The starting design is a nanobody (VHH) modelled against an excisionase from Comamonadaceae, where it sits across the end of a helix and the loop that follows. The effects on binding described here are plausible, but they and the structures are computed, not measured.

Target sequence: MKSQSLPTPTPKATPEPPSDAADYRWVLLAEHCRRTGETSQMVHTRRKRGIWLDGKHTKLASKKRLYVNIEEYNRWVESQKH

Starting nanobody: QVQLQESGGGLVQAGGSLRLSCAASGRTSSLVYMGWFRQAPGKEREFVTAISVRGGYTNYADSVKGRFTISRDNAKNTAYLQMNSLKPEDTAVYYCAGGFIDGDDDSGLKSYWGQGTQVTVSS

In silico complex, binder last:
């Protein structure tokens, strides 16, 4: 539990994590599928339908290495209607 | 076998408008989306907007929503980006992008990029 009261009324800001989080922005498709429970086919189908875009949701870094953007996946999930 | 021909761009004052065009030629039957990314000096390339061929789904970066409009002419395989209320921070090289189905690829899709066109917005 991290709720600690600060000793002054103007607290010193806690260091925020860098928003650029470059080490975690992109994960290989296999890792994305492991983390989320999605299949690779679901991702490929979205790409082939133009729903997910290379350079935004996915990145093909070489001929066989497809990466998924974690933040854009989360954003896309949040935008879906039940 | 697929070419993206970009046109438009140039110098405009803040508050002004520009229209970019991107025409796909070659084997366009497998085209599934067209769009734009941009890159300012010293920054990473960032997504601007895209439109899907099927269904006309559009996506916009938050920084351009309400100011930029993407459209497509299916008969010409050409996408248009109308940029209104331009700001100096919109200054960048704009790259047309297109996604094409490729059944031989593990991912089943390949992306192609244009050569880029400069947009400069002066204050």
């Amino acid at each position: 539990m991290k709720s600690q009261s600060l000793p002054t009324p103007t607290p010193k800001a806690t260091p925020e994590p860098p928003s650029d989080a470059a080490d975690y922005r992109w994960v290989l498709l296999a890792e994305h599928c492991r983390r989320t429970g999605e299949t690779s086919q679901m991702v490929h189908t979205r790409r082939k339908r133009g729903i997910w875009l290379d350079g935004k949701h996915t990145k093909l870094a070489s001929k066989k290495r497809l990466y998924v953007n974690i933040e854009e996946y989360n954003r896309w999930v949040e935008s879906q209607k039940h | 076998q697929v070419q993206l021909q970009e046109s438009g761009g140039g110098l405009v004052q803040a508050g002004g408008s520009l229209r970019l065009s991107c025409a796909a030629s070659g084997r366009t039957s497998s085209l599934v989306y067209m769009g734009w990314f941009r890159q300012a000096p010293g920054k990473e390339r960032e997504f601007v907007t895209a439109i899907s061929v099927r269904g006309g789904y559009t996506n916009y970066a938050d920084s351009v929503k309400g100011r930029f409009t993407i459209s497509r002419d299916n008969a010409k395989n050409t996408a248009y980006l109308q940029m209104n209320s331009l700001k100096p921070e919109d200054t960048a090289v704009y790259y047309c992008a297109g996604g094409f189905i490729d059944g031989d690829d593990d991912s089943g899709l390949k992306s192609y990029w244009g050569q880029g066109t400069q947009v400069t917005v002066s204050s």

Residues are numbered sequentially along each chain, not by an antibody scheme. In CDR1, V32 rests on target K48, while Y33 lies against target G50 and L53 and hydrogen-bonds to the backbone of target D54. In CDR2, A50 touches target L53, S52 meets target G50, and R54 sits near the like charge of target R49.

In CDR3, I101 contacts target K48, L109 leans on target R47, S107 makes a backbone hydrogen bond to that same arginine, and S111 hydrogen-bonds to target D54. The framework also takes part: F37 covers target G55, F47 meets target L53 and K56, and E44 forms a salt bridge with target R25. This design is the first baseline, meaning the best design so far, on which each substitution is made and judged.

## Round 1: Y33Q

What happens when Y33Q replaces the CDR1 tyrosine with glutamine?

Prediction: The substitution is strongly disfavored by the calculation. Tyrosine touches target G50 and L53 while bonding to the backbone of target D54, and with glutamine the nanobody has no reliable placement. An amide can form hydrogen bonds too, but it probably cannot match the reach and flat surface of the ring. Y33 stays.

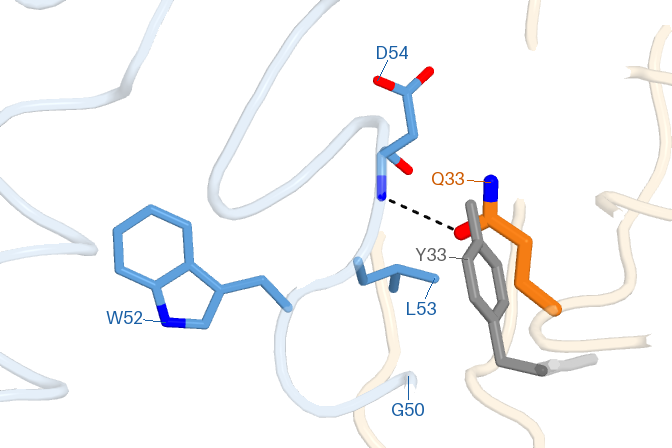
Y33Q is shown with the old side chain in gray, the new one in orange, and target G50, W52, L53 and D54 in blue. In every panel, a dashed line is a polar contact in that particular model; only those that persist from model to model count as bonds in the text.

## Round 2: L109K

How does the design respond to L109K, which puts a positive charge in CDR3?

Prediction: Predicted affinity is much lower, and the baseline is unchanged. Leucine lies against target R47, whereas the lysine variant yields no trustworthy complex. An arginine offers nonpolar surface along its stem, so a likely explanation is that lysine trades a comfortable hydrophobic contact for charge repulsion.

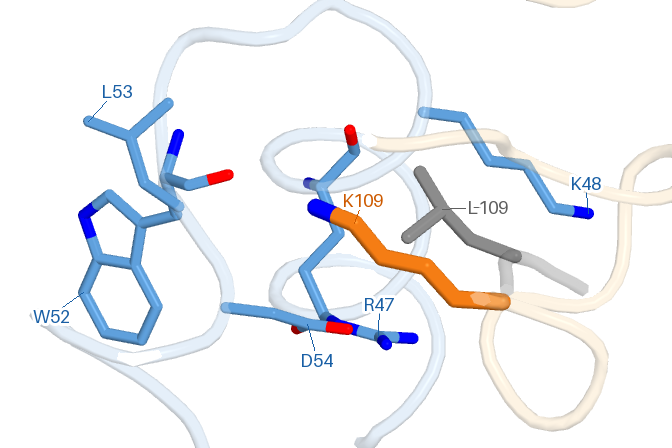
L109K is overlaid on the baseline pose, near target R47, K48 and D54.

## Round 3: A50Y

A50Y exchanges a methyl group in CDR2 for a large aromatic side chain. What is the effect?

Prediction: The variant is a far poorer predicted binder and is dropped. Alanine touches target L53, as do binder Y33 and F47. No dependable arrangement emerges with tyrosine, which may be too large for the space these residues share.

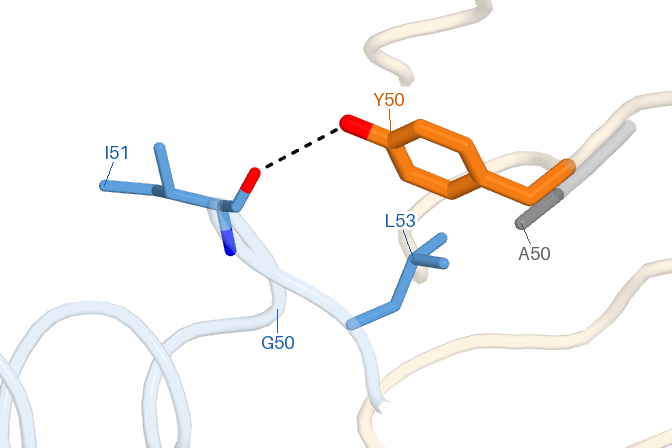
A50Y appears beside target G50, I51 and L53.

## Round 4: I101W

What follows from I101W, a larger hydrophobic residue in CDR3?

Prediction: Predicted affinity is about the same, so I101 remains. Isoleucine contacts target K48, and tryptophan spreads across both R47 and K48. Elsewhere, binder Y57 gains a contact with target I51, but binder S107 loses its backbone hydrogen bond to target R47. The gains and the loss may offset each other, a reminder that covering more of the target need not improve a design.

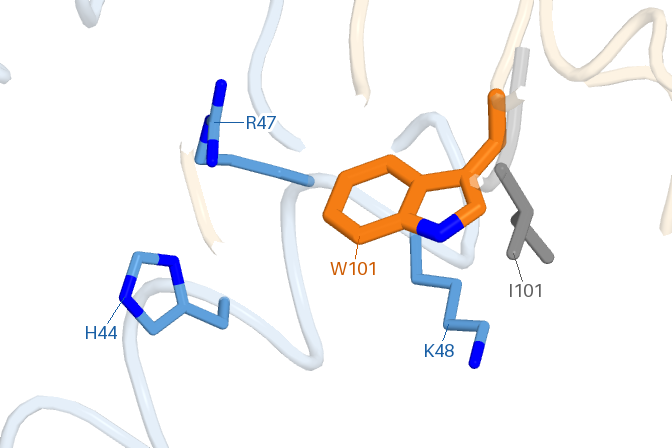
I101W is drawn with target H44, R47 and K48.

## Round 5: Y33F

Y33F keeps the CDR1 ring and removes its hydroxyl. How does it compare with the baseline?

Prediction: The predicted effect is negative, and tyrosine is retained. Phenylalanine could in principle still cover target G50 and L53, but its side chain cannot hydrogen-bond to the backbone of target D54. The variant's position on the target is uncertain, which suggests that the hydroxyl helps hold the nanobody in register.

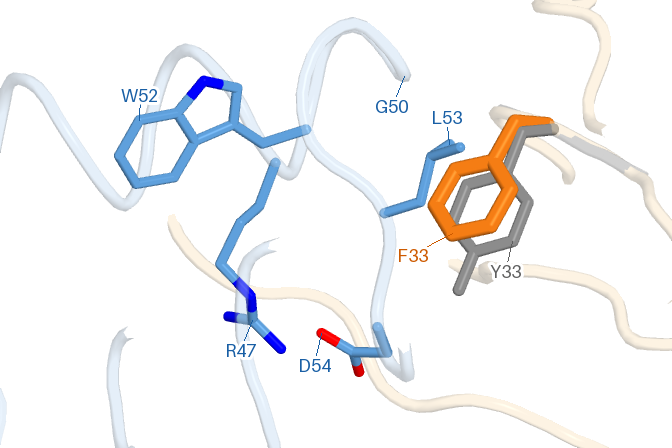
Y33F is superimposed on the baseline pose, with target G50, L53 and D54 nearby.

## Round 6: S111R

What does S111R do by placing arginine near the end of CDR3?

Prediction: The calculation heavily disfavors it, leaving the baseline as it is. Serine hydrogen-bonds to target D54. Arginine might seem a natural partner for that acid, yet no convincing binding mode is found. It may be too long for a gap that serine spans, and the positive charge of nearby target K56 could also work against it.

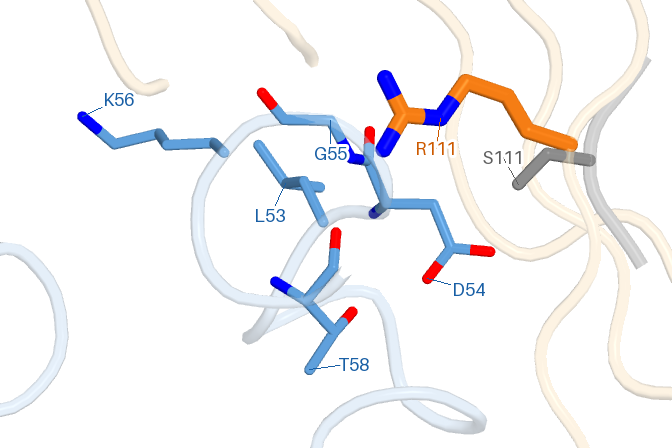
S111R is laid over the baseline pose alongside target D54, G55 and K56.

## Round 7: D106L

D106L swaps an acidic CDR3 residue for a nonpolar one. Does predicted binding change?

Prediction: The predicted effect is roughly neutral, and the substitution is not kept. Aspartate and leucine each only graze target H44, consistent with a position at the rim of the interface. The nanobody does shift, losing the hydrogen bonds from its Y33 to the target D54 backbone and from its S107 backbone to target R47. The contacts do not explain why these losses cost so little.

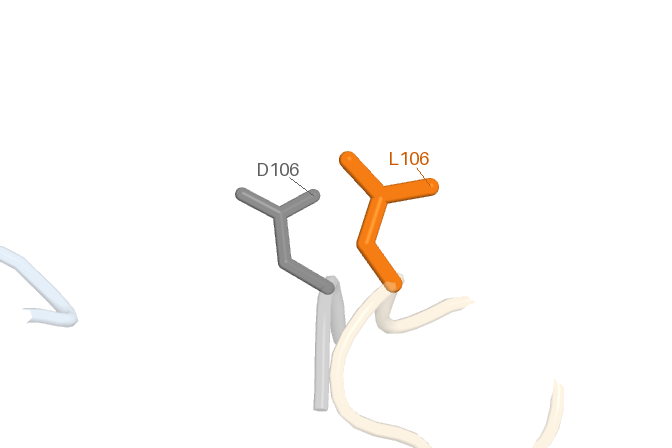
D106L is shown with the baseline nanobody laid onto the new pose and no target residue near enough to draw.

## Round 8: Y33R

How does a long, charged side chain fare in CDR1 with Y33R?

Prediction: Predicted affinity is far lower, so the baseline stands. The ring contacts with target G50 and L53 and the bond to the D54 backbone give way to an unresolved complex. Although target D54 is acidic, tyrosine engages its main chain, so a positive charge here would not necessarily reach the carboxylate.

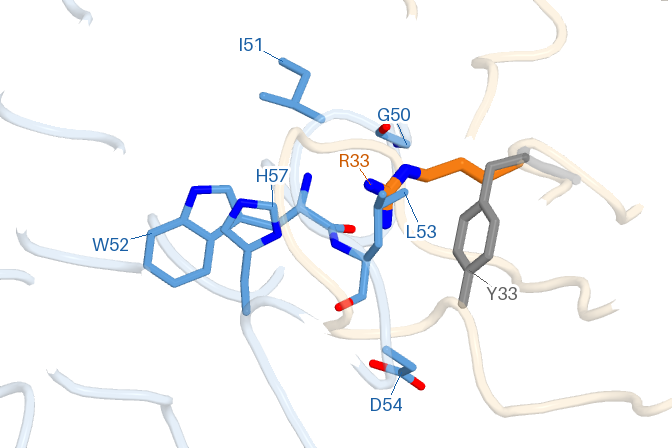
Y33R is placed on the baseline pose among target G50, L53, D54 and H57.

## Round 9: G55D

What comes of G55D, which gives a glycine in the nanobody's CDR2 an acidic side chain?

Prediction: This is a poorer predicted binder, and glycine stays. Binder G55 has no consistent contact with the target, and the aspartate variant cannot be placed with confidence, so contacts offer no explanation. One possibility is that the loop needs a backbone shape that glycine adopts more easily.

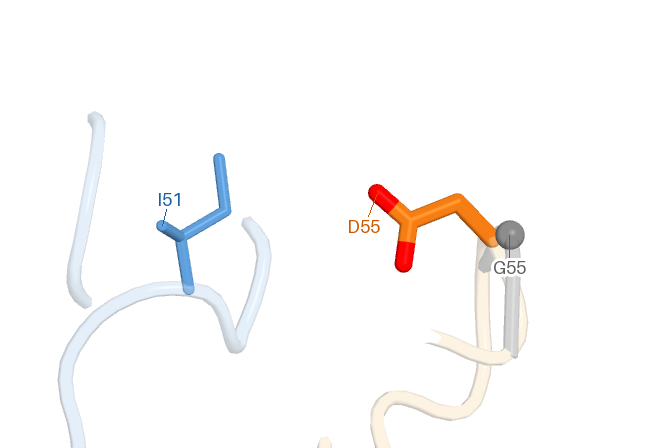
Binder G55D is overlaid on the baseline pose next to target I51.

## Round 10: S52W

S52W puts tryptophan in place of a CDR2 serine. Which way does the calculation go?

Prediction: The predicted effect is strongly negative, and the variant is set aside. Serine fits against target G50, while tryptophan leaves the complex poorly defined. Having no side chain, a target glycine allows a close approach to the backbone, and a bulky indole probably prevents it.

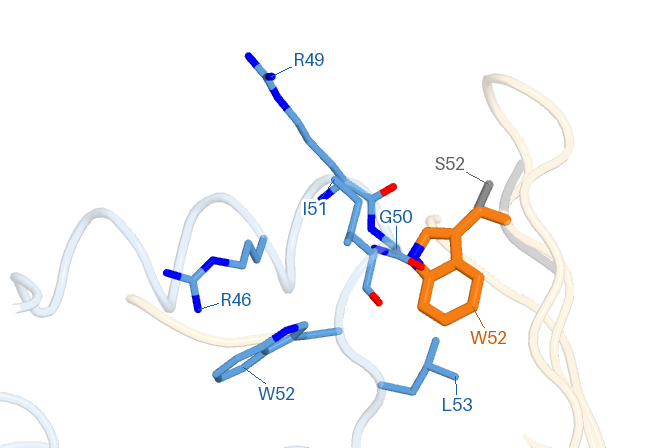
Binder S52W is superimposed on the baseline pose near target R49, G50 and I51.

## Round 11: Y33V

What is the result of Y33V, a short, branched residue in CDR1?

Prediction: Valine is disfavored by the calculation and is not adopted. It has no hydroxyl for the backbone of target D54 and is probably too short to reproduce tyrosine's contacts with target G50 and L53. The modelled complex is too uncertain to show what it does instead.

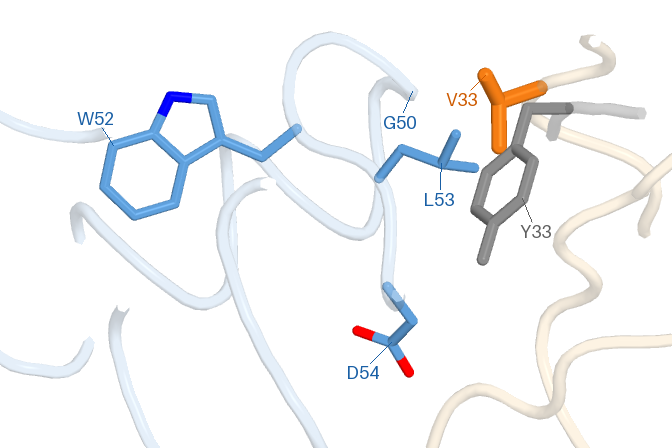
Y33V is seen with target G50, W52, L53 and D54.

## Round 12: Y33L

With Y33L, how does a longer aliphatic side chain perform at the same position?

Prediction: The variant is a much poorer predicted binder, so Y33 remains. No credible binding arrangement replaces the one in which tyrosine meets target G50, L53 and D54. Hydrophobicity alone appears insufficient here, although the contacts do not reveal why leucine fares worse than valine.

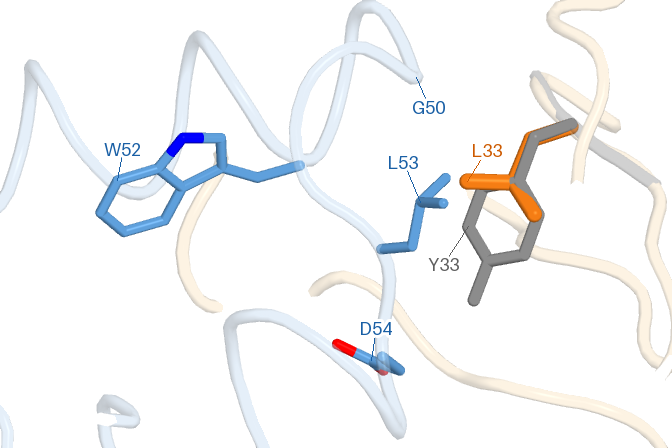
Y33L is laid onto the baseline pose beside target G50, W52, L53 and D54.

## Round 13: S52N

S52N replaces a CDR2 hydroxyl with a short amide. What is the effect?

Prediction: The substitution is favored by the calculation and joins the baseline. Where serine simply touches target G50, asparagine hydrogen-bonds to the backbone of target R49. Binder L109 also gains a backbone hydrogen bond to target R47, while binder Y33 loses its contact with target G50. Backbone groups at a helix end often lack partners, and asparagine seems able to reach one without the bulk of tryptophan.

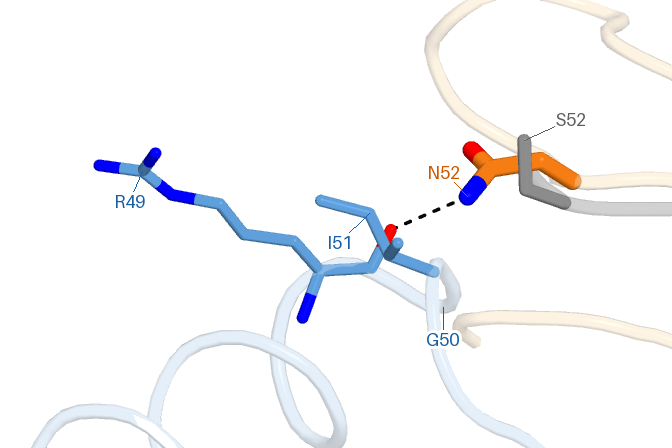
Binder S52N is drawn beside target R49, G50 and I51.

## Round 14: L109F

On the baseline carrying S52N, what does L109F do in CDR3?

Prediction: Predicted affinity is higher, and the baseline becomes S52N+L109F. Leucine engages only target R47. Phenylalanine gives up the backbone hydrogen bond there but lies against target R47, K48 and D54 together. In addition, binder N52 gains a hydrogen bond to the backbone of target G50, and binder S107 comes to rest on target H44. The broad ring plausibly covers the nonpolar portions of the charged residues better and helps the surrounding loops settle.

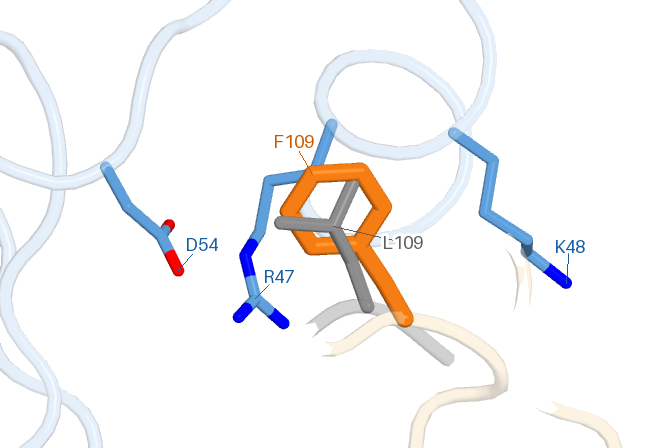
L109F appears with target R47, K48 and D54.

## Round 15: F109N

How does F109N, a small polar residue at this CDR3 position, compare with the baseline?

Prediction: The calculation disfavors it by a wide margin, so F109 is kept. Phenylalanine spans target R47, K48 and D54, whereas the asparagine variant has no well-supported placement. Together with the lysine result, this suggests that the position needs nonpolar bulk despite its charged surroundings.

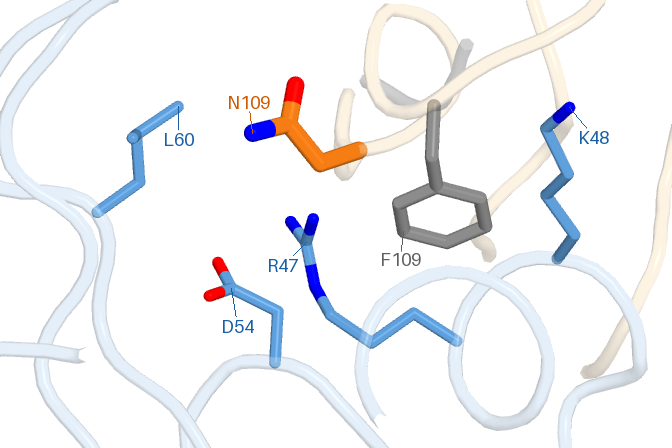
F109N is shown among target R47, K48, D54 and L60.

## Round 16: A50L

What happens when A50L lengthens the nonpolar side chain at this CDR2 position?

Prediction: Predicted affinity is much lower, and alanine stays. In this baseline A50 only brushes target L53, which could look like a gap to fill, but leucine produces no reliable complex. As with tyrosine, crowding is a reasonable inference: a light contact does not guarantee spare room.

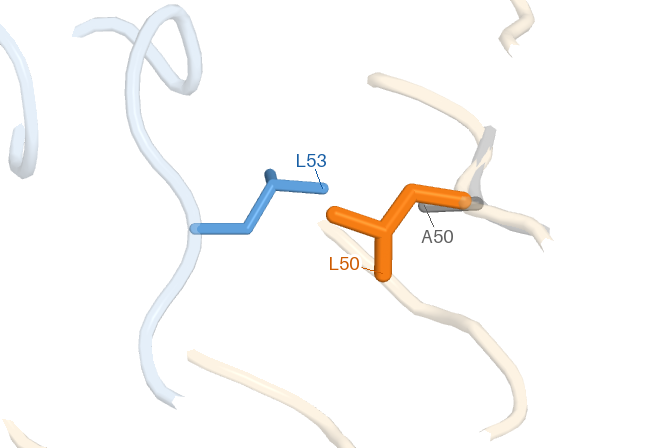
A50L is overlaid on the baseline pose next to target L53.

## Round 17: Y33F

How does Y33F fare now that the baseline contains S52N+L109F?

Prediction: The predicted effect is strongly negative, and the baseline holds. Tyrosine here rests on target L53 and bonds to the backbone of target D54, and without its hydroxyl the binding mode is again uncertain. The drop is larger than in round 5, so the gains at binder positions 52 and 109 do not appear to make the hydroxyl dispensable.

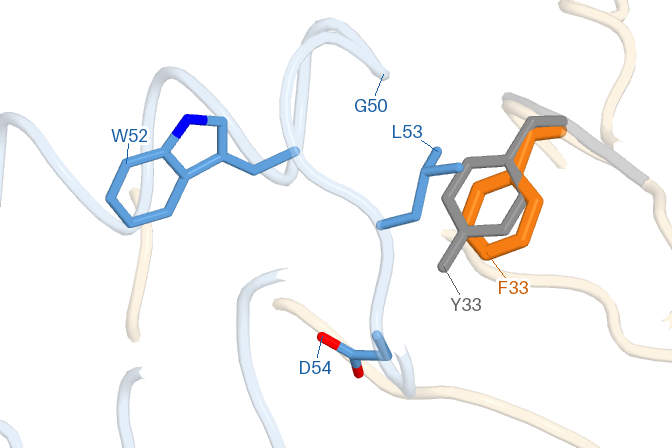
Y33F is superimposed on the baseline pose with target G50, W52, L53 and D54.

## The resulting design and what the target wants

The best design overall is S52N+L109F. It is a far better predicted binder than the starting nanobody, although confidence in its modelled interface is only moderate.

Final sequence: QVQLQESGGGLVQAGGSLRLSCAASGRTSSLVYMGWFRQAPGKEREFVTAINVRGGYTNYADSVKGRFTISRDNAKNTAYLQMNSLKPEDTAVYYCAGGFIDGDDDSGFKSYWGQGTQVTVSS

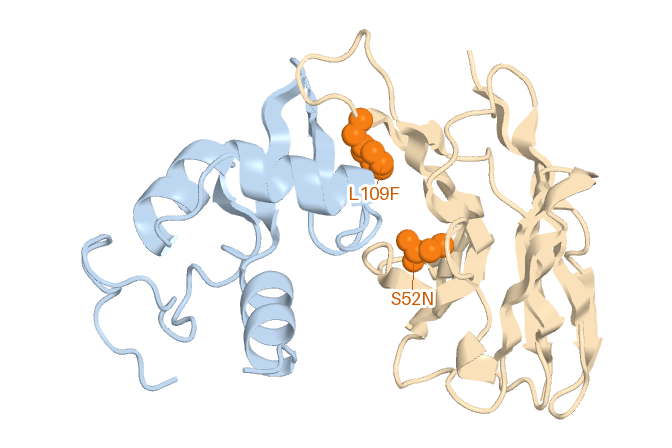
The whole complex shows the target in pale blue and the nanobody in pale orange, with the side chains of S52N+L109F as orange spheres.

The predictions favor a binder that pairs hydrogen bonds to the target's loop backbone with nonpolar cover for the nearby side chains. On the nanobody, that means tyrosine at 33 for target L53 and the D54 backbone, asparagine at 52 for the backbone around target G50, and phenylalanine at 109 across target R47, K48 and D54. Among the residues tried, the small ones are preferred at three other binder positions: alanine at 50, glycine at 55, and serine at 111, which hydrogen-bonds to target D54.

Binder V32, I101 and S107 support this core along the target helix, while framework F37, F47 and W113 cover the target loop and E44 pairs with target R25. Of these binder residues only I101 is varied, so the others' importance is inferred from their contacts alone.

The calculations argue against replacing binder Y33, even with phenylalanine, against bulky residues at 50 or 52, and against aspartate at 55, lysine or asparagine at 109, and arginine at 111. Extra hydrophobic surface at 101 or 106 is tolerated but brings no predicted gain.